# Binder design review: a tetracyclin repressor-like protein

The target is the tetracyclin repressor-like C-terminal domain-containing protein from Enterobacteriaceae.

Target sequence, possibly a single domain: MKSRPWEAALENYLSAVAQCFTDKSTPSGCFIICTSSVLAASSEDIAATIKARHAVQEQTLVRFLEIRQQKGEIPAERNIRCLAKYLCCIIQGMSVSARENASYEELMQIVKTTVMLMPQLKKI

Starting minibinder: SYVNGNPKEDFERLMDFARRRDPDLSEEELMAVAAMYLMFVGTGMADEDEDYLDLFKINFPDYPKLIRIYREMLEEFN

Here is the predicted structure of the unmutated complex.
């Protein structure tokens, strides 16, 4: 098992997101675990609500990656805002897939692939 | 740790903790502080107490109260 501590934290986060997207139980159970949904501004405009949720997801990942970069775990020259947006695209794709009936197990394959590729992605 | 348990049970325990510390919090506020703790501290994404606290400021007018409870969670469960 070659998981680094920060990559394990990322995997835990993405796994919780995958669980949120596939949990069909009451909204209070599944929806609550997704921090972007709870912390984002809500409005009657569904498009604005979705945009706010994506902004919180991106802010969270930018902050996480900045900390990794400050600690030297990601090269100083890596554009971590770009990497954060890449991860947000993965999360948004998982959301779409779940709404199209992808299972938790299918989403976890995406999560594991993303984490497995992270040593290369952090260098680009 | 809260990360390794049943997430639904961990979330409910954190909400109960917050409710005991401030019975006047709304359900949204209870959910927000519990979710922030579980998703950032419980997953291991937070290295420092302050890493994600500005997210409370965006969405909650009474965020100082939420930050206080979040810090109490750190003392209780870390």
């Amino acid at each position: 098992m070659k998981s680094r501590p920060w990559e394990a934290a990322l995997e835990n986060y993405l796994s919780a997101v995958a669980q949120c997207f596939t949990d069909k139980s009451t909204p209070s159970g599944c929806f609550i675990i997704c921090t972007s949904s709870v912390l984002a501004a809500s409005s009657e405009d569904i498009a604005a609500t979705i945009k706010a949720r994506h902004a919180v997801q991106e802010q969270t990942l930018v902050r996480f990656l900045e900390i990794r970069q400050q600690k030297g775990e990601i090269p100083a020259e890596r554009n971590i805002r770009c990497l954060a947006k890449y991860l947000c695209c993965i999360i948004q794709g998982m959301s779409v897939s779940a709404r199209e009936n992808a299972s938790y197990e299918e989403l976890m394959q995406i999560v594991k692939t993303t984490v497995m590729l992270m040593p290369q992605l952090k260098k680009i | 740790s809260y990360v390794n348990g049943n997430p639904k049970e961990d979330f409910e325990r954190l909400m109960d903790f917050a409710r005991r510390r401030d019975p006047d919090l709304s359900e949204e506020e209870l959910m927000a502080v519990a979710a922030m703790y579980l998703m950032f501290v419980g997953t291991g994404m937070a290295d420092e107490d302050e890493d994600y606290l500005d997210l409370f400021k965006i969405n909650f007018p009474d965020y100082p109260k939420l930050i206080r409870i979040y810090r109490e969670m750190l003392e209780e469960f870390n």

All structures and binding outcomes here are computational predictions, and none has been measured.

## Helix 2 and the loop after it

The first mutant, A35P, is a poorer predicted binder than the starting design. Binder A35 sits in helix 2 against target V38, and with proline there the complex cannot be modelled confidently. Proline lacks the backbone NH that a helix uses for hydrogen bonding, so it may distort this part of the binding face.

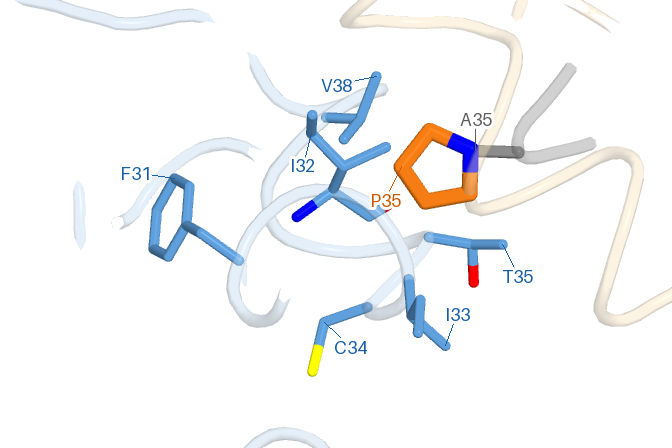
A35P laid onto the starting pose near target I32, T35 and V38, with the old side chain gray, the new one orange and target residues blue. Dashes in these pictures mark polar contacts in a single prediction; the text goes by what most predictions agree on, which may be fewer bonds.

F40I brings a large predicted loss. Binder F40, further along helix 2, rests against target T35 and T60, whereas the mutant has no reliable placement. Isoleucine is also hydrophobic, but it is shorter and branches next to the backbone, which suggests that shape matters here.

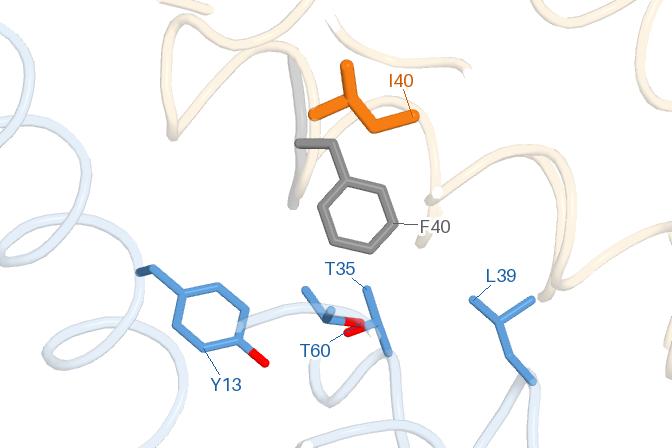
F40I laid onto the starting pose, with target Y13, T35, L39 and T60.

With D51F, the design is a much poorer predicted binder. Binder D51, in the loop after helix 2, hydrogen bonds to target R63 through its backbone and lies against target I67. The mutant's pose is uncertain. A ring might seem to suit I67, but it removes a negative charge beside an arginine and may alter the loop's shape.

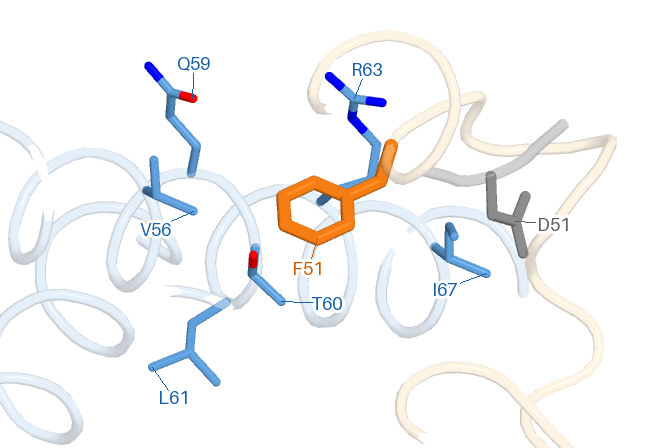
D51F laid onto the starting pose, with target residues including R63 and I67.

Combining F40K and T43I gives a large predicted loss. The pair replaces the ring that meets target T35 and T60, along with the helix 2 threonine that touches target N12 and makes a backbone hydrogen bond to it. No dependable pose results. Burying lysine's charge could be costly, as could crowding N12, but the two effects cannot be separated.

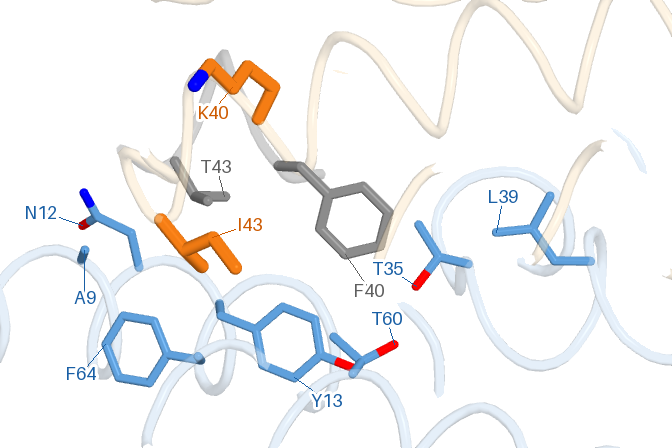
F40K and T43I laid onto the starting pose, with target residues including N12, T35 and T60.

A35F with D51V is also a far poorer predicted binder, and its position on the target is unresolved. A bulky ring replaces the small methyl group beside target V38, while the loop loses its acid near target R63. Either change could be responsible.

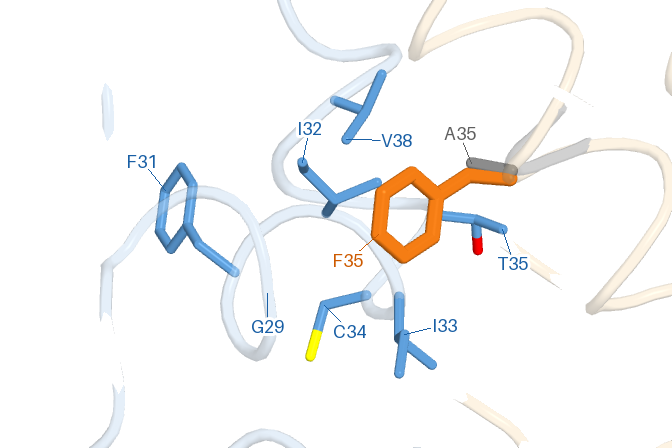
A35F laid onto the starting pose, with target residues including F31, I32 and V38.

G42K produces a large predicted gain and becomes the current lead. Neither glycine nor lysine at this helix 2 position has a steady contact with the target, but the pose shifts. Binder F40 now reaches target Y13, and binder I58 meets target Q59 and T60. Binder M39 and F40 leave target T35, and the backbone hydrogen bond from binder T43 to target N12 disappears.

The benefit appears to be indirect. Lysine favors a helix much more than glycine does, so it may steady helix 2, and its positive charge could also help in this acidic binder.

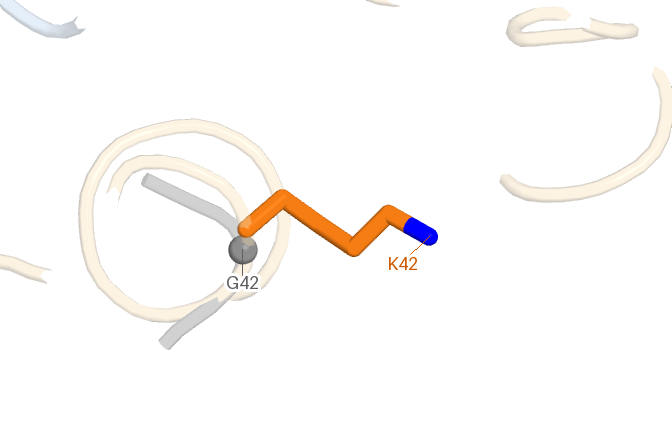
G42K, with no target residue close enough to be drawn.

## The target's basic residues

Made on the current lead, D51Y is a large predicted loss. In that lead, binder D51 forms a salt bridge with target R63 and touches target I67. Tyrosine keeps only the I67 contact. As the pose moves, binder D54 loses its own bridge to R63, binder L55 leaves R63, and binder I58 leaves target Q59. Removing this acid seems to unsettle neighboring helix 3 as well.

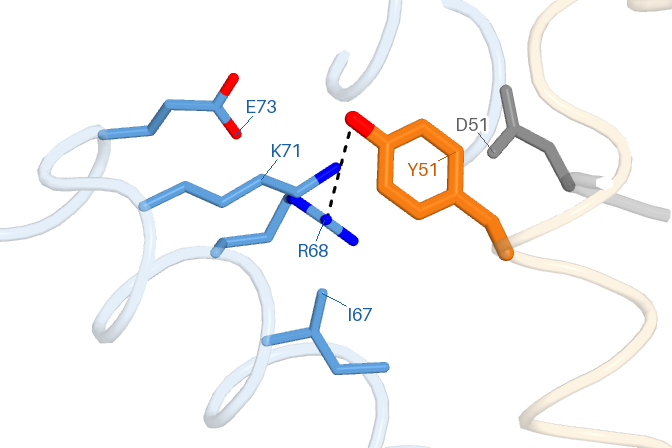
D51Y, with the old binder laid onto the new pose near target I67, R68, K71 and E73.

M31E together with F40L makes a better predicted binder, and both changes join G42K in the current lead. In helix 2, binder M31 has no consistent partner in the previous lead, whereas E31 forms a salt bridge with target R53. Binder L40 keeps the phenylalanine's contact with target T60 but gives up target Y13. In the shifted pose, binder T43 regains its backbone hydrogen bond to target N12, while binder D47 loses its bridge to target R68. The new charge pair is a plausible source of the gain, though neither change is tested alone.

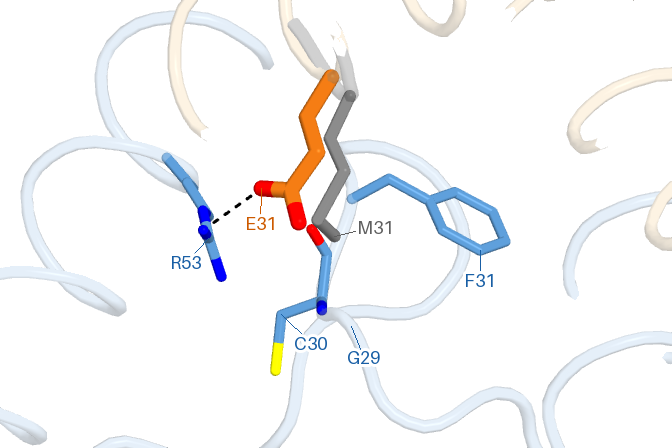
M31E, with the old binder laid onto the new pose near target F31 and R53.

D51E leads to a large predicted loss. In the current lead, the backbone of binder D51 hydrogen bonds to target R63, while the mutant yields no trustworthy pose. Glutamate keeps the charge and adds only a methylene group, so charge alone does not seem sufficient in this loop.

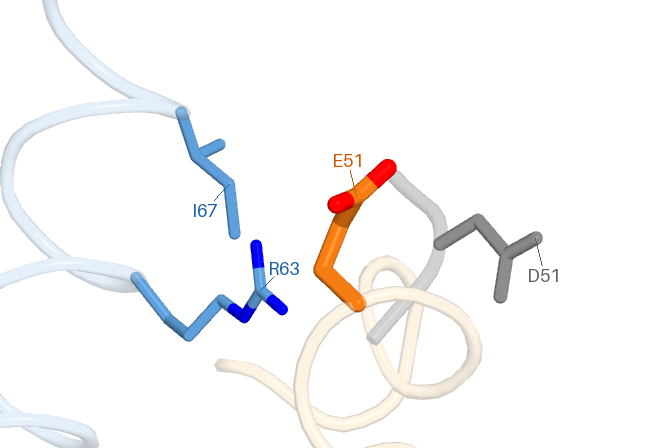
D51E, with target R63 and I67.

## The target-facing side of helix 2

The T43A mutant is a much poorer predicted binder. Binder T43 nestles against target N12 and Y13, with a backbone hydrogen bond to N12. Alanine instead touches target A8 and A9 as the pose shifts. Binder E48 picks up salt bridges to target R68 and K71, but binder Y2 leaves target A16, binder M45 leaves Y13, and binder D47 loses its bridge to K71. Threonine's extra bulk may hold the helix in register, and the new bridges do not make up for what is lost.

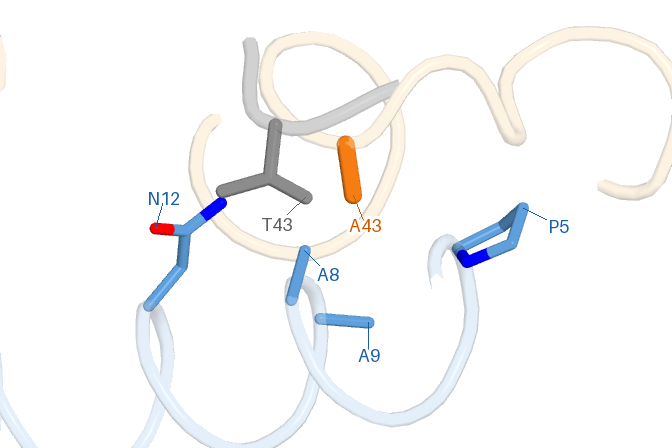
T43A, with the old binder laid onto the new pose near target P5, A8, A9 and N12.

For A35G, the result is a large predicted loss. The methyl group of binder A35 now lies against target I32, and glycine leaves no stable contact there. Like proline, glycine is also a poor helix former, so alanine probably contributes both a small nonpolar contact and a regular backbone.

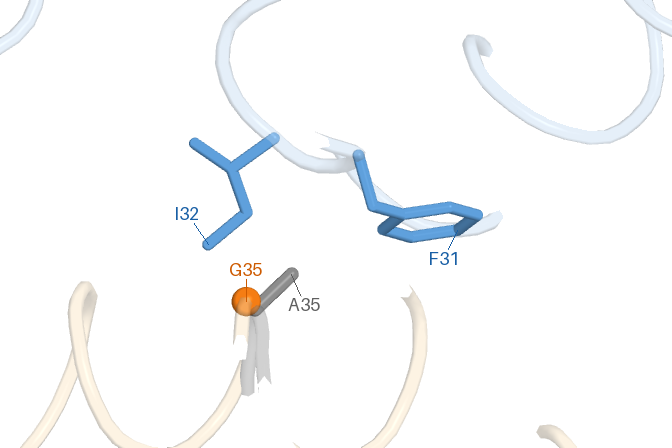
A35G, with target F31 and I32.

L40M makes a far poorer predicted binder. Binder L40 sits against target T60, but the methionine version cannot be placed with confidence. Phenylalanine and leucine both branch at the gamma carbon and may fill this space in a way that flexible methionine and beta-branched isoleucine do not.

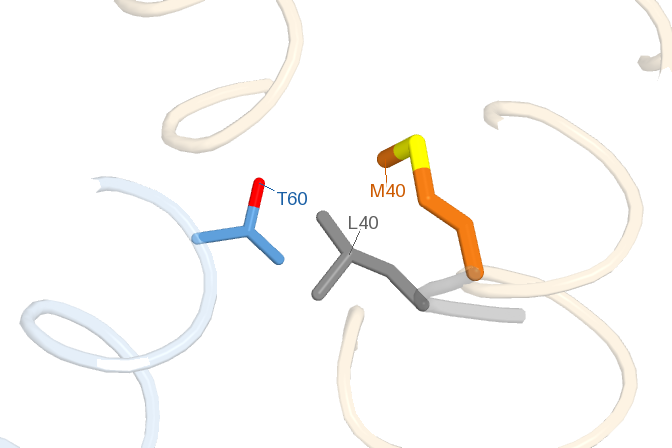
L40M, with target T60.

## The binder's loops and nearby helices

D51E paired with Y63H leaves predicted binding about the same, and the current lead stays in place. Binder E51 gives up the backbone hydrogen bond to target R63, instead touching target I67 and forming a salt bridge with target K71. With the shift in pose, binder D47 regains its bridge to target R68, binder T43 loses its hydrogen bond to target N12, and binder L55 leaves target T60.

Binder position 63, in helix 4, has no lasting target contact with either side chain. Since D51E alone is a large predicted loss, Y63H appears to offset it, but the contacts do not explain how.

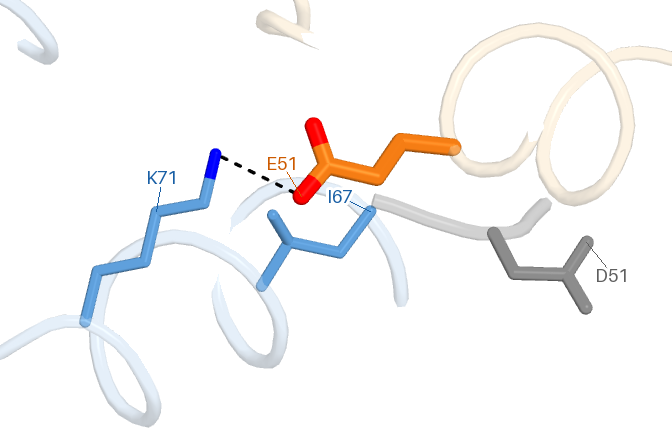
D51E, with target I67 and K71.

V3T with M45K causes a large predicted loss and leaves the pose in doubt. Binder V3, in the N-terminal loop, makes a backbone hydrogen bond to target N12. Binder M45, just after helix 2, lies against target A9, Y13 and F64. Lysine is a poor chemical match for that hydrophobic patch and is the likelier culprit, although V3T may contribute.

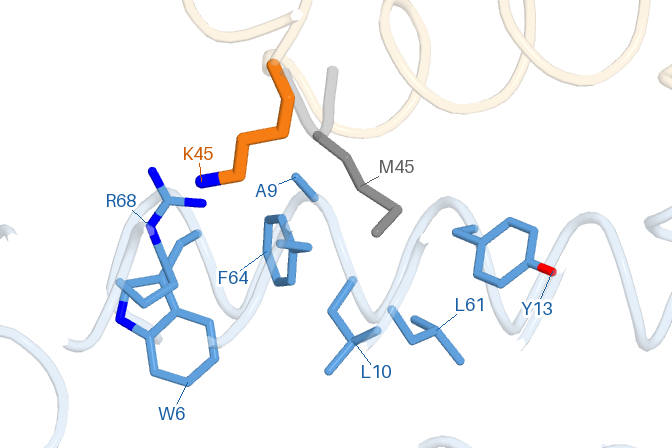
M45K laid onto the current lead's pose, with target residues including A9, Y13 and F64.

The mutant carrying L40V and K42E is a much poorer predicted binder. Binder V40 fails to keep the leucine's contact with target T60. Binder K42 only grazes target N12, and E42 has no regular partner. Binder M39 also loses target Y13. Valine may be too short, and reversing the charge at 42 may be unfavorable, but the pair does not show which matters more.

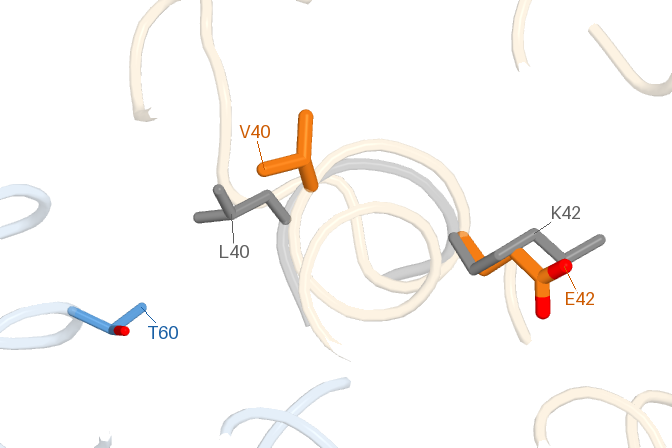
L40V and K42E, with target T60.

Y52T gives a large predicted loss. The ring of binder Y52, in the loop before helix 3, covers target R63, F64 and I67. Threonine loses these contacts and, in a shifted pose, hydrogen bonds to target N12. Binder A35 gains target F31, but binder Y2 leaves target A16, binder T43 leaves target Y13, and the bridge from binder D47 to target K71 breaks. A small polar side chain probably cannot replace the broad surface of the ring.

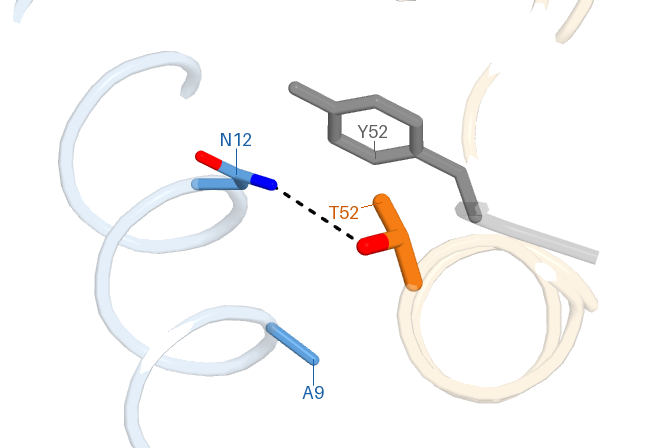
Y52T, with the old binder laid onto the new pose near target A9 and N12.

## The resulting design

The best design overall carries M31E, F40L and G42K. It is a far better predicted binder than the start, and its interface is modelled with confidence.

Final sequence: SYVNGNPKEDFERLMDFARRRDPDLSEEELEAVAAMYLMLVKTGMADEDEDYLDLFKINFPDYPKLIRIYREMLEEFN

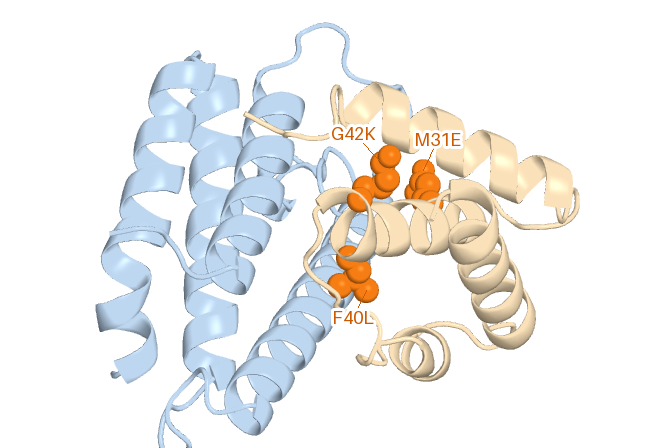
The final complex, with the target pale blue, the binder pale orange and the side chains that differ from the start as orange spheres.

## What this target wants from a binder

The predictions favor close packing along helix 2 and the following loop. That means a small alanine at binder position 35 against target I32, leucine or phenylalanine at 40 against target T60, and threonine at 43 against target N12 and Y13. Hydrophobic M45 suits target A9, Y13 and F64, while aromatic Y52 covers target R63, F64 and I67. Binder M39 meets target Y13, T60 and L61, though it is never varied. At binder position 42, lysine is strongly favored over glycine despite having almost no contact.

Around this core, the models place acids opposite the target's basic residues. Binder E31 pairs with target R53, binder D54 with target R63, and binder D47, D49 and E50 with target K71, with E50 also reaching target R68. Aspartate is the safest choice at binder position 51, where glutamate breaks even only alongside Y63H.

The predictions disfavor proline or glycine at binder position 35, isoleucine or methionine at 40, aromatic rings at 51, and smaller side chains at 43 and 52. Lysine at 40 or 45 is also suspect, though each is seen only with another change. Even a conservative swap can bring a large predicted loss here, and new salt bridges need not compensate for disturbed packing.